The target is Host range protein, and the binder is a 64-residue minibinder.

Target sequence: MITVNRCTERASAIVWTVEYLGLPEGFTTLSEYADYVDELMDDAGYEEFYFKTAEGYPVAYVALCISNDIHHKGDILDITNIVLKPRTGFAPWVWRWVYAEATRRGCQWVSRCEHEHDGSIRNVFKRV

Starting binder, the first parent sequence: MVEYISKVEPDEPGYNLFLVLIDGKDYYVLVTADENRVVENFYDEVGEEVELDEETIKEVLSKL

Every structure and every verdict on binding below was computed by structure prediction; nothing was measured at the bench.

The first variant carried two swaps, L30→I and E48→D. In the parent sequence, L30, on the binder's third strand, only grazed the target's R96. E48, in a loop, packed against W95, Y99 and R112 of the target, hydrogen-bonded to Y99, and formed salt bridges with R112 and K126. The consequence for complex formation was a predicted loss, so the parent sequence stayed. The variant could not be placed reliably on the target, so its new contacts are unknown. Both swaps were conservative, and the old contacts don't explain the result.

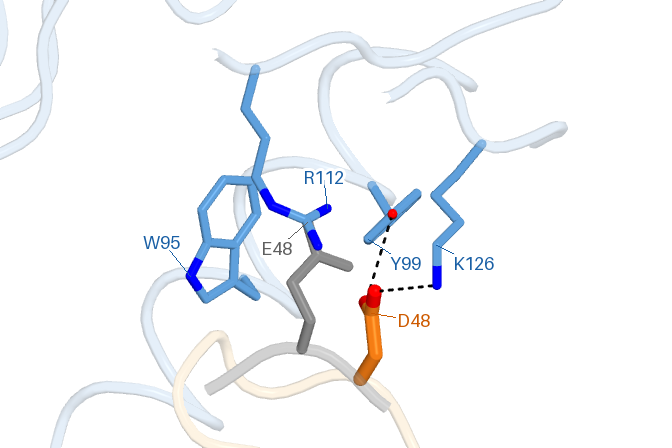
Close-up of E48→D, with the old side chain gray, the new one orange, and the target's W95, Y99, R112 and K126 blue. In every panel, a dashed line is a polar contact in that particular model; the text counts only contacts that most of the models share.

The next variant combined I5→T with E48→R. I5, on the binder's first strand, had only a marginal contact with the target's R87, while E48 held the salt bridges just described. Owing to these swaps, the complex was predicted to weaken, and the parent sequence was kept. Again there was no dependable pose to read. A likely reason is charge: R48 would put a positive group near the target's R112 and K126, which are positive themselves.

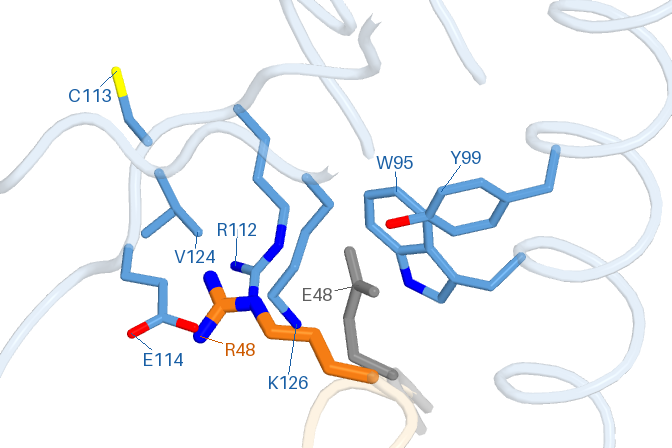
E48→R laid onto the earlier design's pose, near the target's W95, Y99, R112, C113, E114, V124 and K126.

Then came D44→L with G47→L, both in binder loops. D44 sat close to the target's E114, negative facing negative, and G47 lightly touched A91, P92 and W95. So here's the deal with this variant: it was predicted to bind the target much worse, and it was dropped. The model gave no trustworthy arrangement. Removing the like charge at position 44 might have been expected to help, so the bulk of leucine in place of a tiny glycine is the likelier problem, though the swaps were not separated.

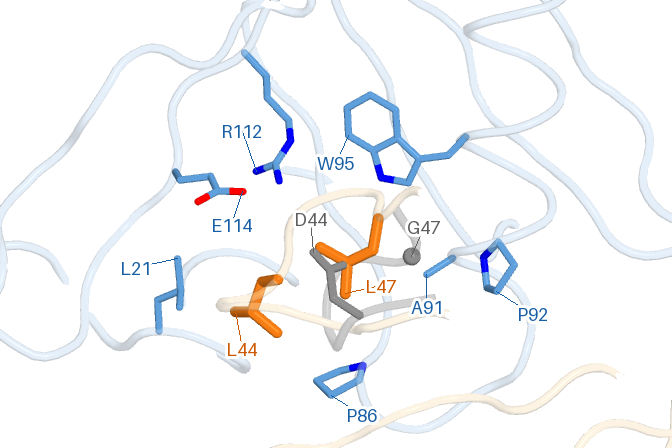
D44→L and G47→L laid onto the earlier design's pose, near the target's L21, P86, A91, P92, W95, R112 and E114.

L17→K and D44→E were tried together next. L17, on the binder's second strand, packed against the target's G89, and D44 still faced E114. This variant was predicted to lose affinity for the target, so the parent sequence went forward unchanged. Its pose was too uncertain to show new contacts. Perhaps the charged lysine suited the spot beside G89 less well than a greasy leucine, while D44→E simply kept the like charge near E114.

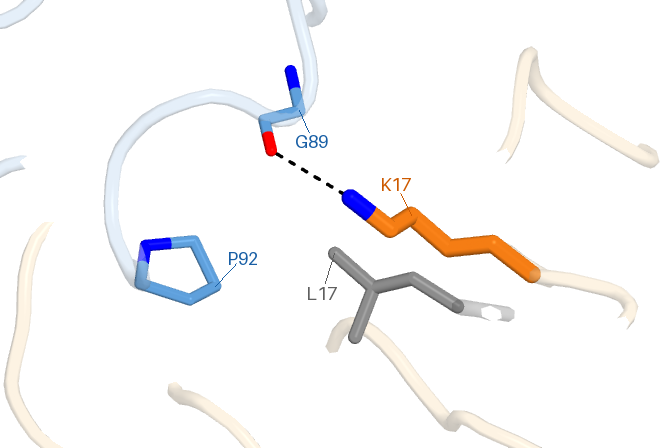
Close-up of L17→K with the target's G89 and P92.

The following variant paired P10→A with Y28→R. P10, in a binder loop, packed against the target's G89, F90 and W93. Y28, on the third strand, packed against T88 and P92, and its side chain hydrogen-bonded to the backbone of T88. Set against the parent sequence, the variant was a far weaker binder by prediction, and it was set aside. No pose could be trusted. Arginine lacks tyrosine's aromatic ring and adds positive charge to a region that already holds the target's R87, which may have hurt.

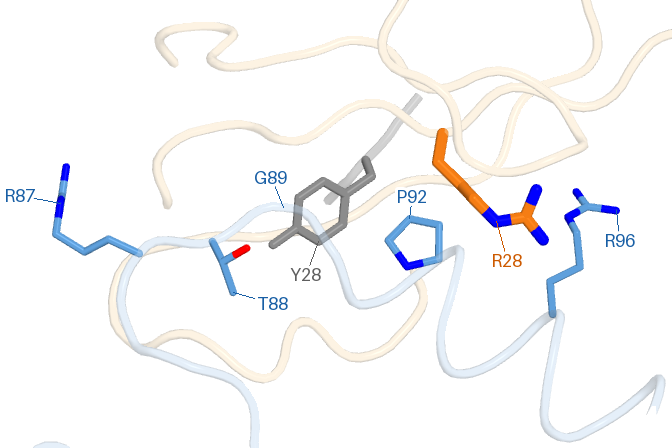
Close-up of Y28→R with the target's R87, T88, G89, P92 and R96.

V8→L and E12→F came next, both in the loop before the second strand. V8 packed against the target's G89; E12 packed against W93 and formed a salt bridge with R96. The consequence for complex formation was a predicted gain, and this variant became the new parent sequence. L8 kept the contact with G89. F12 gave up the salt bridge but packed against P92, W93 and R96, and L17 now reached P92 as well. An aromatic, nonpolar side chain plausibly suits a surface containing proline and tryptophan, although V8→L may have contributed.

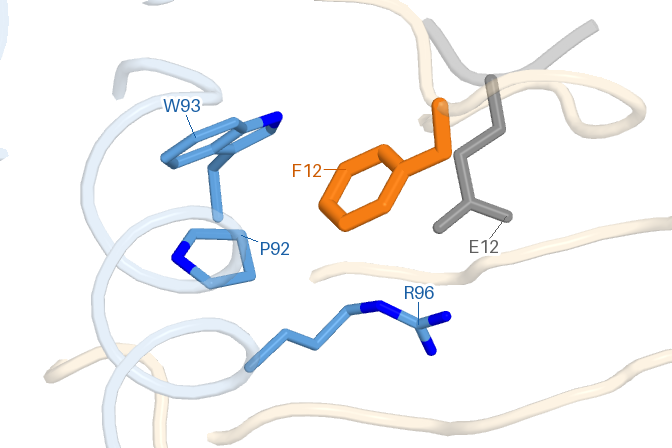
Close-up of E12→F with the target's P92, W93 and R96.

On that new parent, I5→T was combined with E49→Y. I5 only brushed the target's R87, and E49, in the loop near the binder's C-terminal helix, came just within reach of K126. Owing to these swaps, the complex was predicted to weaken greatly, and the parent sequence held. The new pose was unreliable. Tyrosine removes a negative charge near the positive K126, but such slight contacts hardly account for so large a drop.

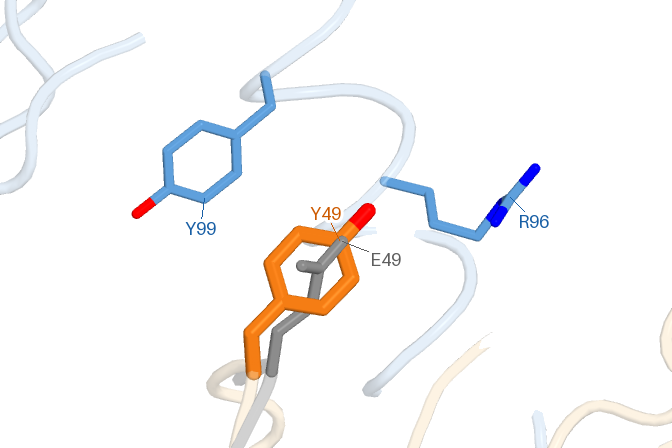
E49→Y laid onto the earlier design's pose, near the target's R96 and Y99.

The next variant carried P10→T and E48→A. P10 packed against the target's I2, G89, F90 and W93, while E48 packed against W95, R112 and K126 and kept salt bridges with the last two. So here's the deal: it was predicted to bind the target far better, and it became the parent sequence. T10's side chain hydrogen-bonded to the backbone of G89, and its own backbone hydrogen-bonded to W93. A48 made only light contact with I82, W95 and R112. The whole pose shifted: P13 packed against W93, and Y28 hydrogen-bonded to Y20 and packed against L84, while Y28 lost its contacts with T88's backbone and P92, and E9 lost a backbone hydrogen bond to G89. Threonine's polar group may have helped, but the two swaps can't be told apart.

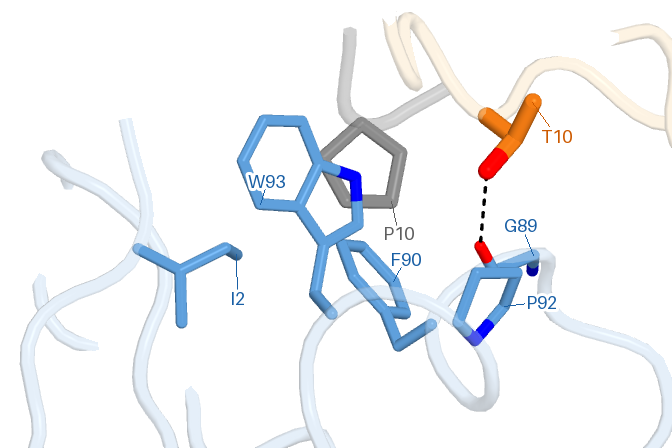
Close-up of P10→T with the target's I2, G89, F90, P92 and W93.

F12→E was then tried with V46→I. F12 packed against the target's P92, W93 and R96. V46, in a loop, packed against Y20 and V83 and shared a backbone-to-backbone hydrogen bond with L84. This variant was predicted to lose a great deal of affinity, so it was not carried forward. I46 kept all of V46's contacts. E12 gained a salt bridge with R96 but lost W93, and nearby T10 and P13 lost their contacts with W93 too. The missing aromatic ring at position 12 is the likelier cause.

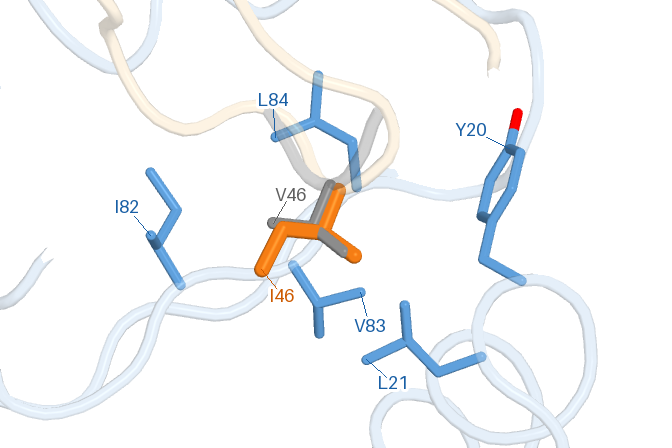
Close-up of V46→I with the target's Y20, L21, I82, V83 and L84.

F12→S and D26→E followed. F12 had the same three partners, and D26, on the binder's third strand, packed against the target's R87 and formed a salt bridge with it. Set against the parent sequence, this variant was a much weaker binder by prediction, and the parent stayed. No clear pose emerged. Serine is small and polar where phenylalanine was large and aromatic, which probably mattered; D26→E kept the charge but lengthened the side chain.

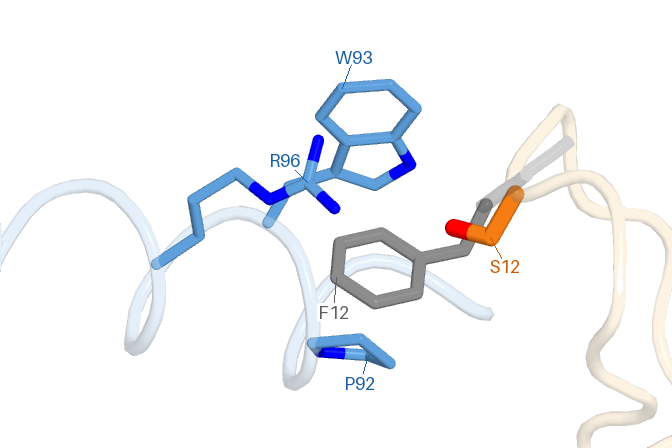
F12→S laid onto the earlier design's pose, near the target's P92, W93 and R96.

Next, E9→R was paired with L17→P. E9, in a loop, now had only a faint contact with the target's G89, while L17 packed against G89 and P92. The consequence for complex formation was a large predicted loss, and the parent sequence remained in place. The model settled on no convincing pose. Proline generally fits poorly within a strand, so L17→P may have disturbed the binder itself, but E9→R also reversed a charge.

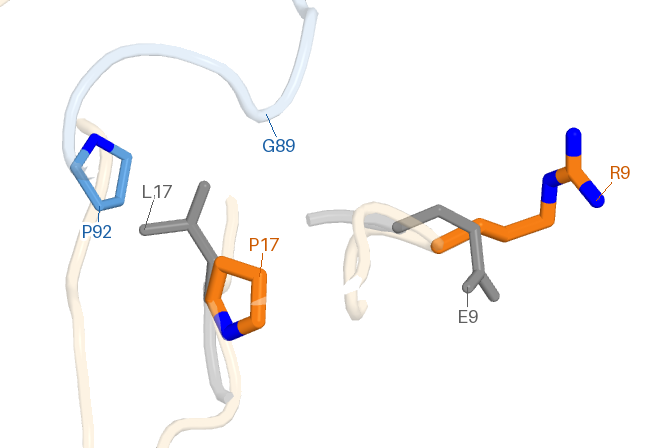
L17→P and E9→R laid onto the earlier design's pose, near the target's G89 and P92.

D26→L and E49→Y were tested together. D26 held its salt bridge with the target's R87. E49 packed against W95 and Y99, hydrogen-bonded to Y99, and made a backbone hydrogen bond to R112. Owing to these swaps, the complex was predicted to weaken sharply, so the parent sequence was retained. L26 merely skimmed Y20 and R87. Y49 kept W95 and the backbone bond, and packed against R112, but lost Y99. Losing negative charge opposite R87 is a plausible cause, alongside the lost Y99 contacts.

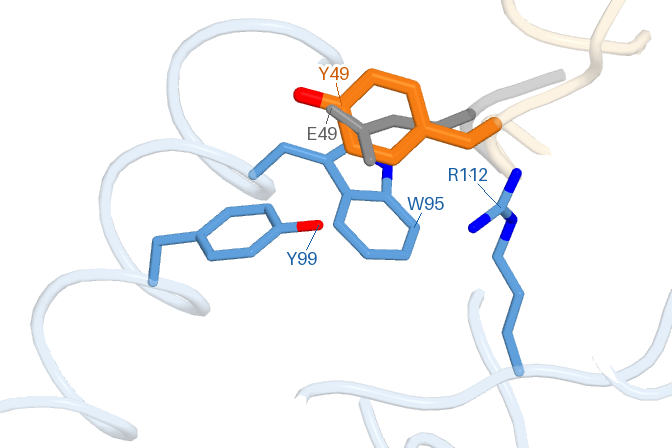
Close-up of E49→Y with the target's W95, Y99 and R112.

The next variant joined F12→L to D26→S. F12 packed against the target's P92, W93 and R96, and D26 paired with R87. So here's the deal with this one: it was predicted to bind the target far worse, and it went no further. Its pose was not dependable. Leucine is nonpolar but not aromatic, and serine carries no charge to offer R87; either change could have contributed.

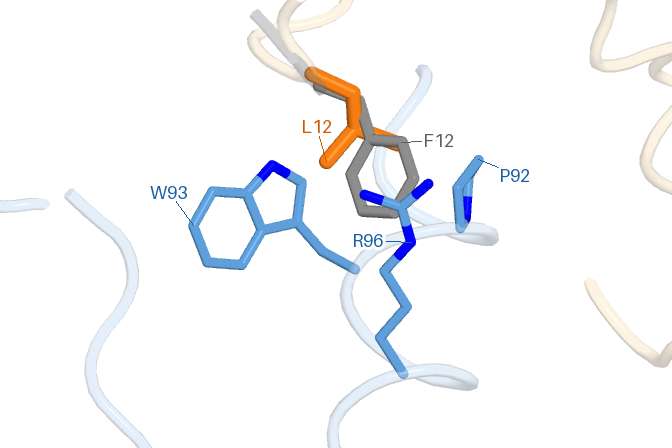
Close-up of F12→L with the target's P92, W93 and R96.

L17→N and V46→F came as a pair. L17 packed against the target's G89 and P92; V46 packed against Y20 and V83 and held its backbone bond to L84. The variant was predicted to lose affinity, and the parent sequence carried on. N17's side chain hydrogen-bonded to G89's backbone but no longer packed against G89 or P92. F46 kept Y20 and the backbone bond, trading V83 for L21. Polar asparagine may be a poor substitute for leucine here, though the bulkier F46 could share the blame.

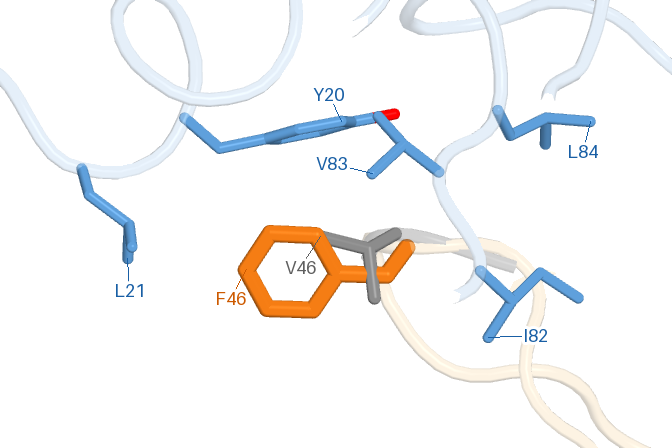
Close-up of V46→F with the target's Y20, L21, I82, V83 and L84.

L30→Y was then combined with E45→K. L30 packed against the target's P92, and E45, in a loop, packed against Y20 and made a backbone hydrogen bond to it. Set against the parent sequence, this variant was a far weaker binder by prediction, and the parent was kept. No pose was firm enough to interpret. Tyrosine is bulkier than leucine and lysine reverses glutamate's charge, so either swap might be responsible.

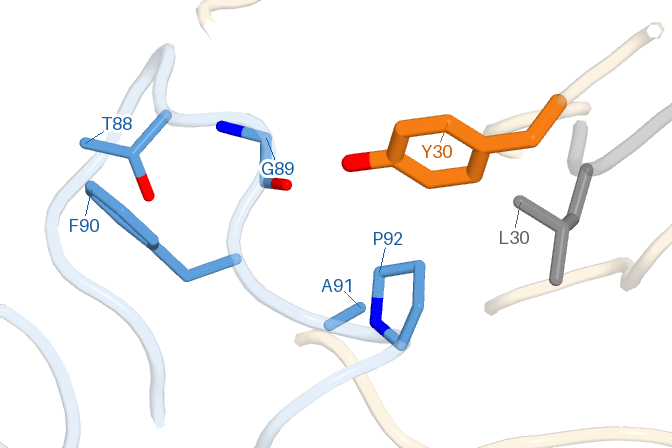
Close-up of L30→Y with the target's T88, G89, F90, A91 and P92.

Another variant brought F12→E together with V46→T. F12 had its usual partners P92, W93 and R96 on the target, and V46 its contacts with Y20, V83 and L84. The consequence for complex formation was a large predicted loss, leaving the parent sequence in place. T46 preserved every V46 contact. E12 formed the salt bridge with R96 but lost W93, and T10 lost its contacts with G89 and W93. As before, the lost aromatic ring is the likelier reason.

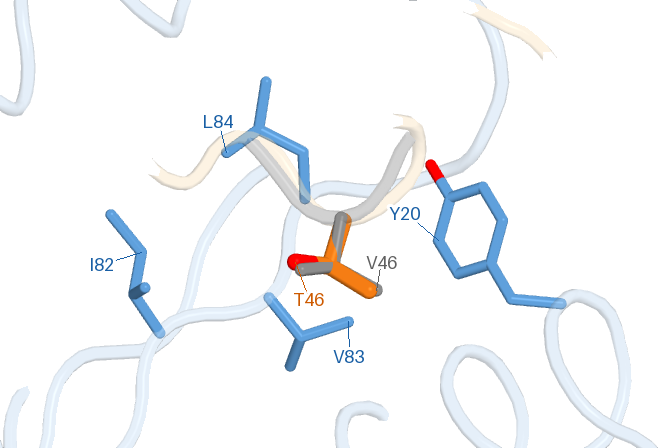
Close-up of V46→T with the target's Y20, I82, V83 and L84.

The best design overall was therefore the variant with P10→T and E48→A, built on V8→L and E12→F. It was predicted to bind far better than the starting binder.

Final binder sequence: MVEYISKLETDFPGYNLFLVLIDGKDYYVLVTADENRVVENFYDEVGAEVELDEETIKEVLSKL

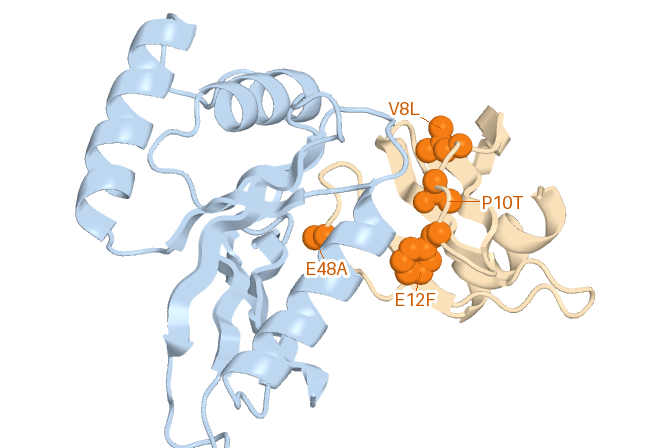
The whole final complex, with the target pale blue, the binder pale orange, and the side chains that differ from the start shown as orange spheres.

What does this target want from a binder? The predictions favor a large aromatic side chain at position 12, against the target's P92, W93 and R96; glutamate, serine and leucine there all came with large predicted losses, though always beside a second swap. Position 17 favors leucine against G89 and P92, and lysine, asparagine and proline are best avoided. Position 10 appears to suit threonine beside G89 and W93, and position 48 tolerates a small alanine, but those two arrived together. At position 26, aspartate opposite R87 is the safest choice, since glutamate, leucine and serine all appeared in losing pairs. Keep Y28, and keep E49 near Y99. At position 46, valine is the proven choice within these predictions, although isoleucine and threonine preserved its contacts. Finally, avoid adding positive charge near R87, R112 and K126, and be wary of bulk at G47.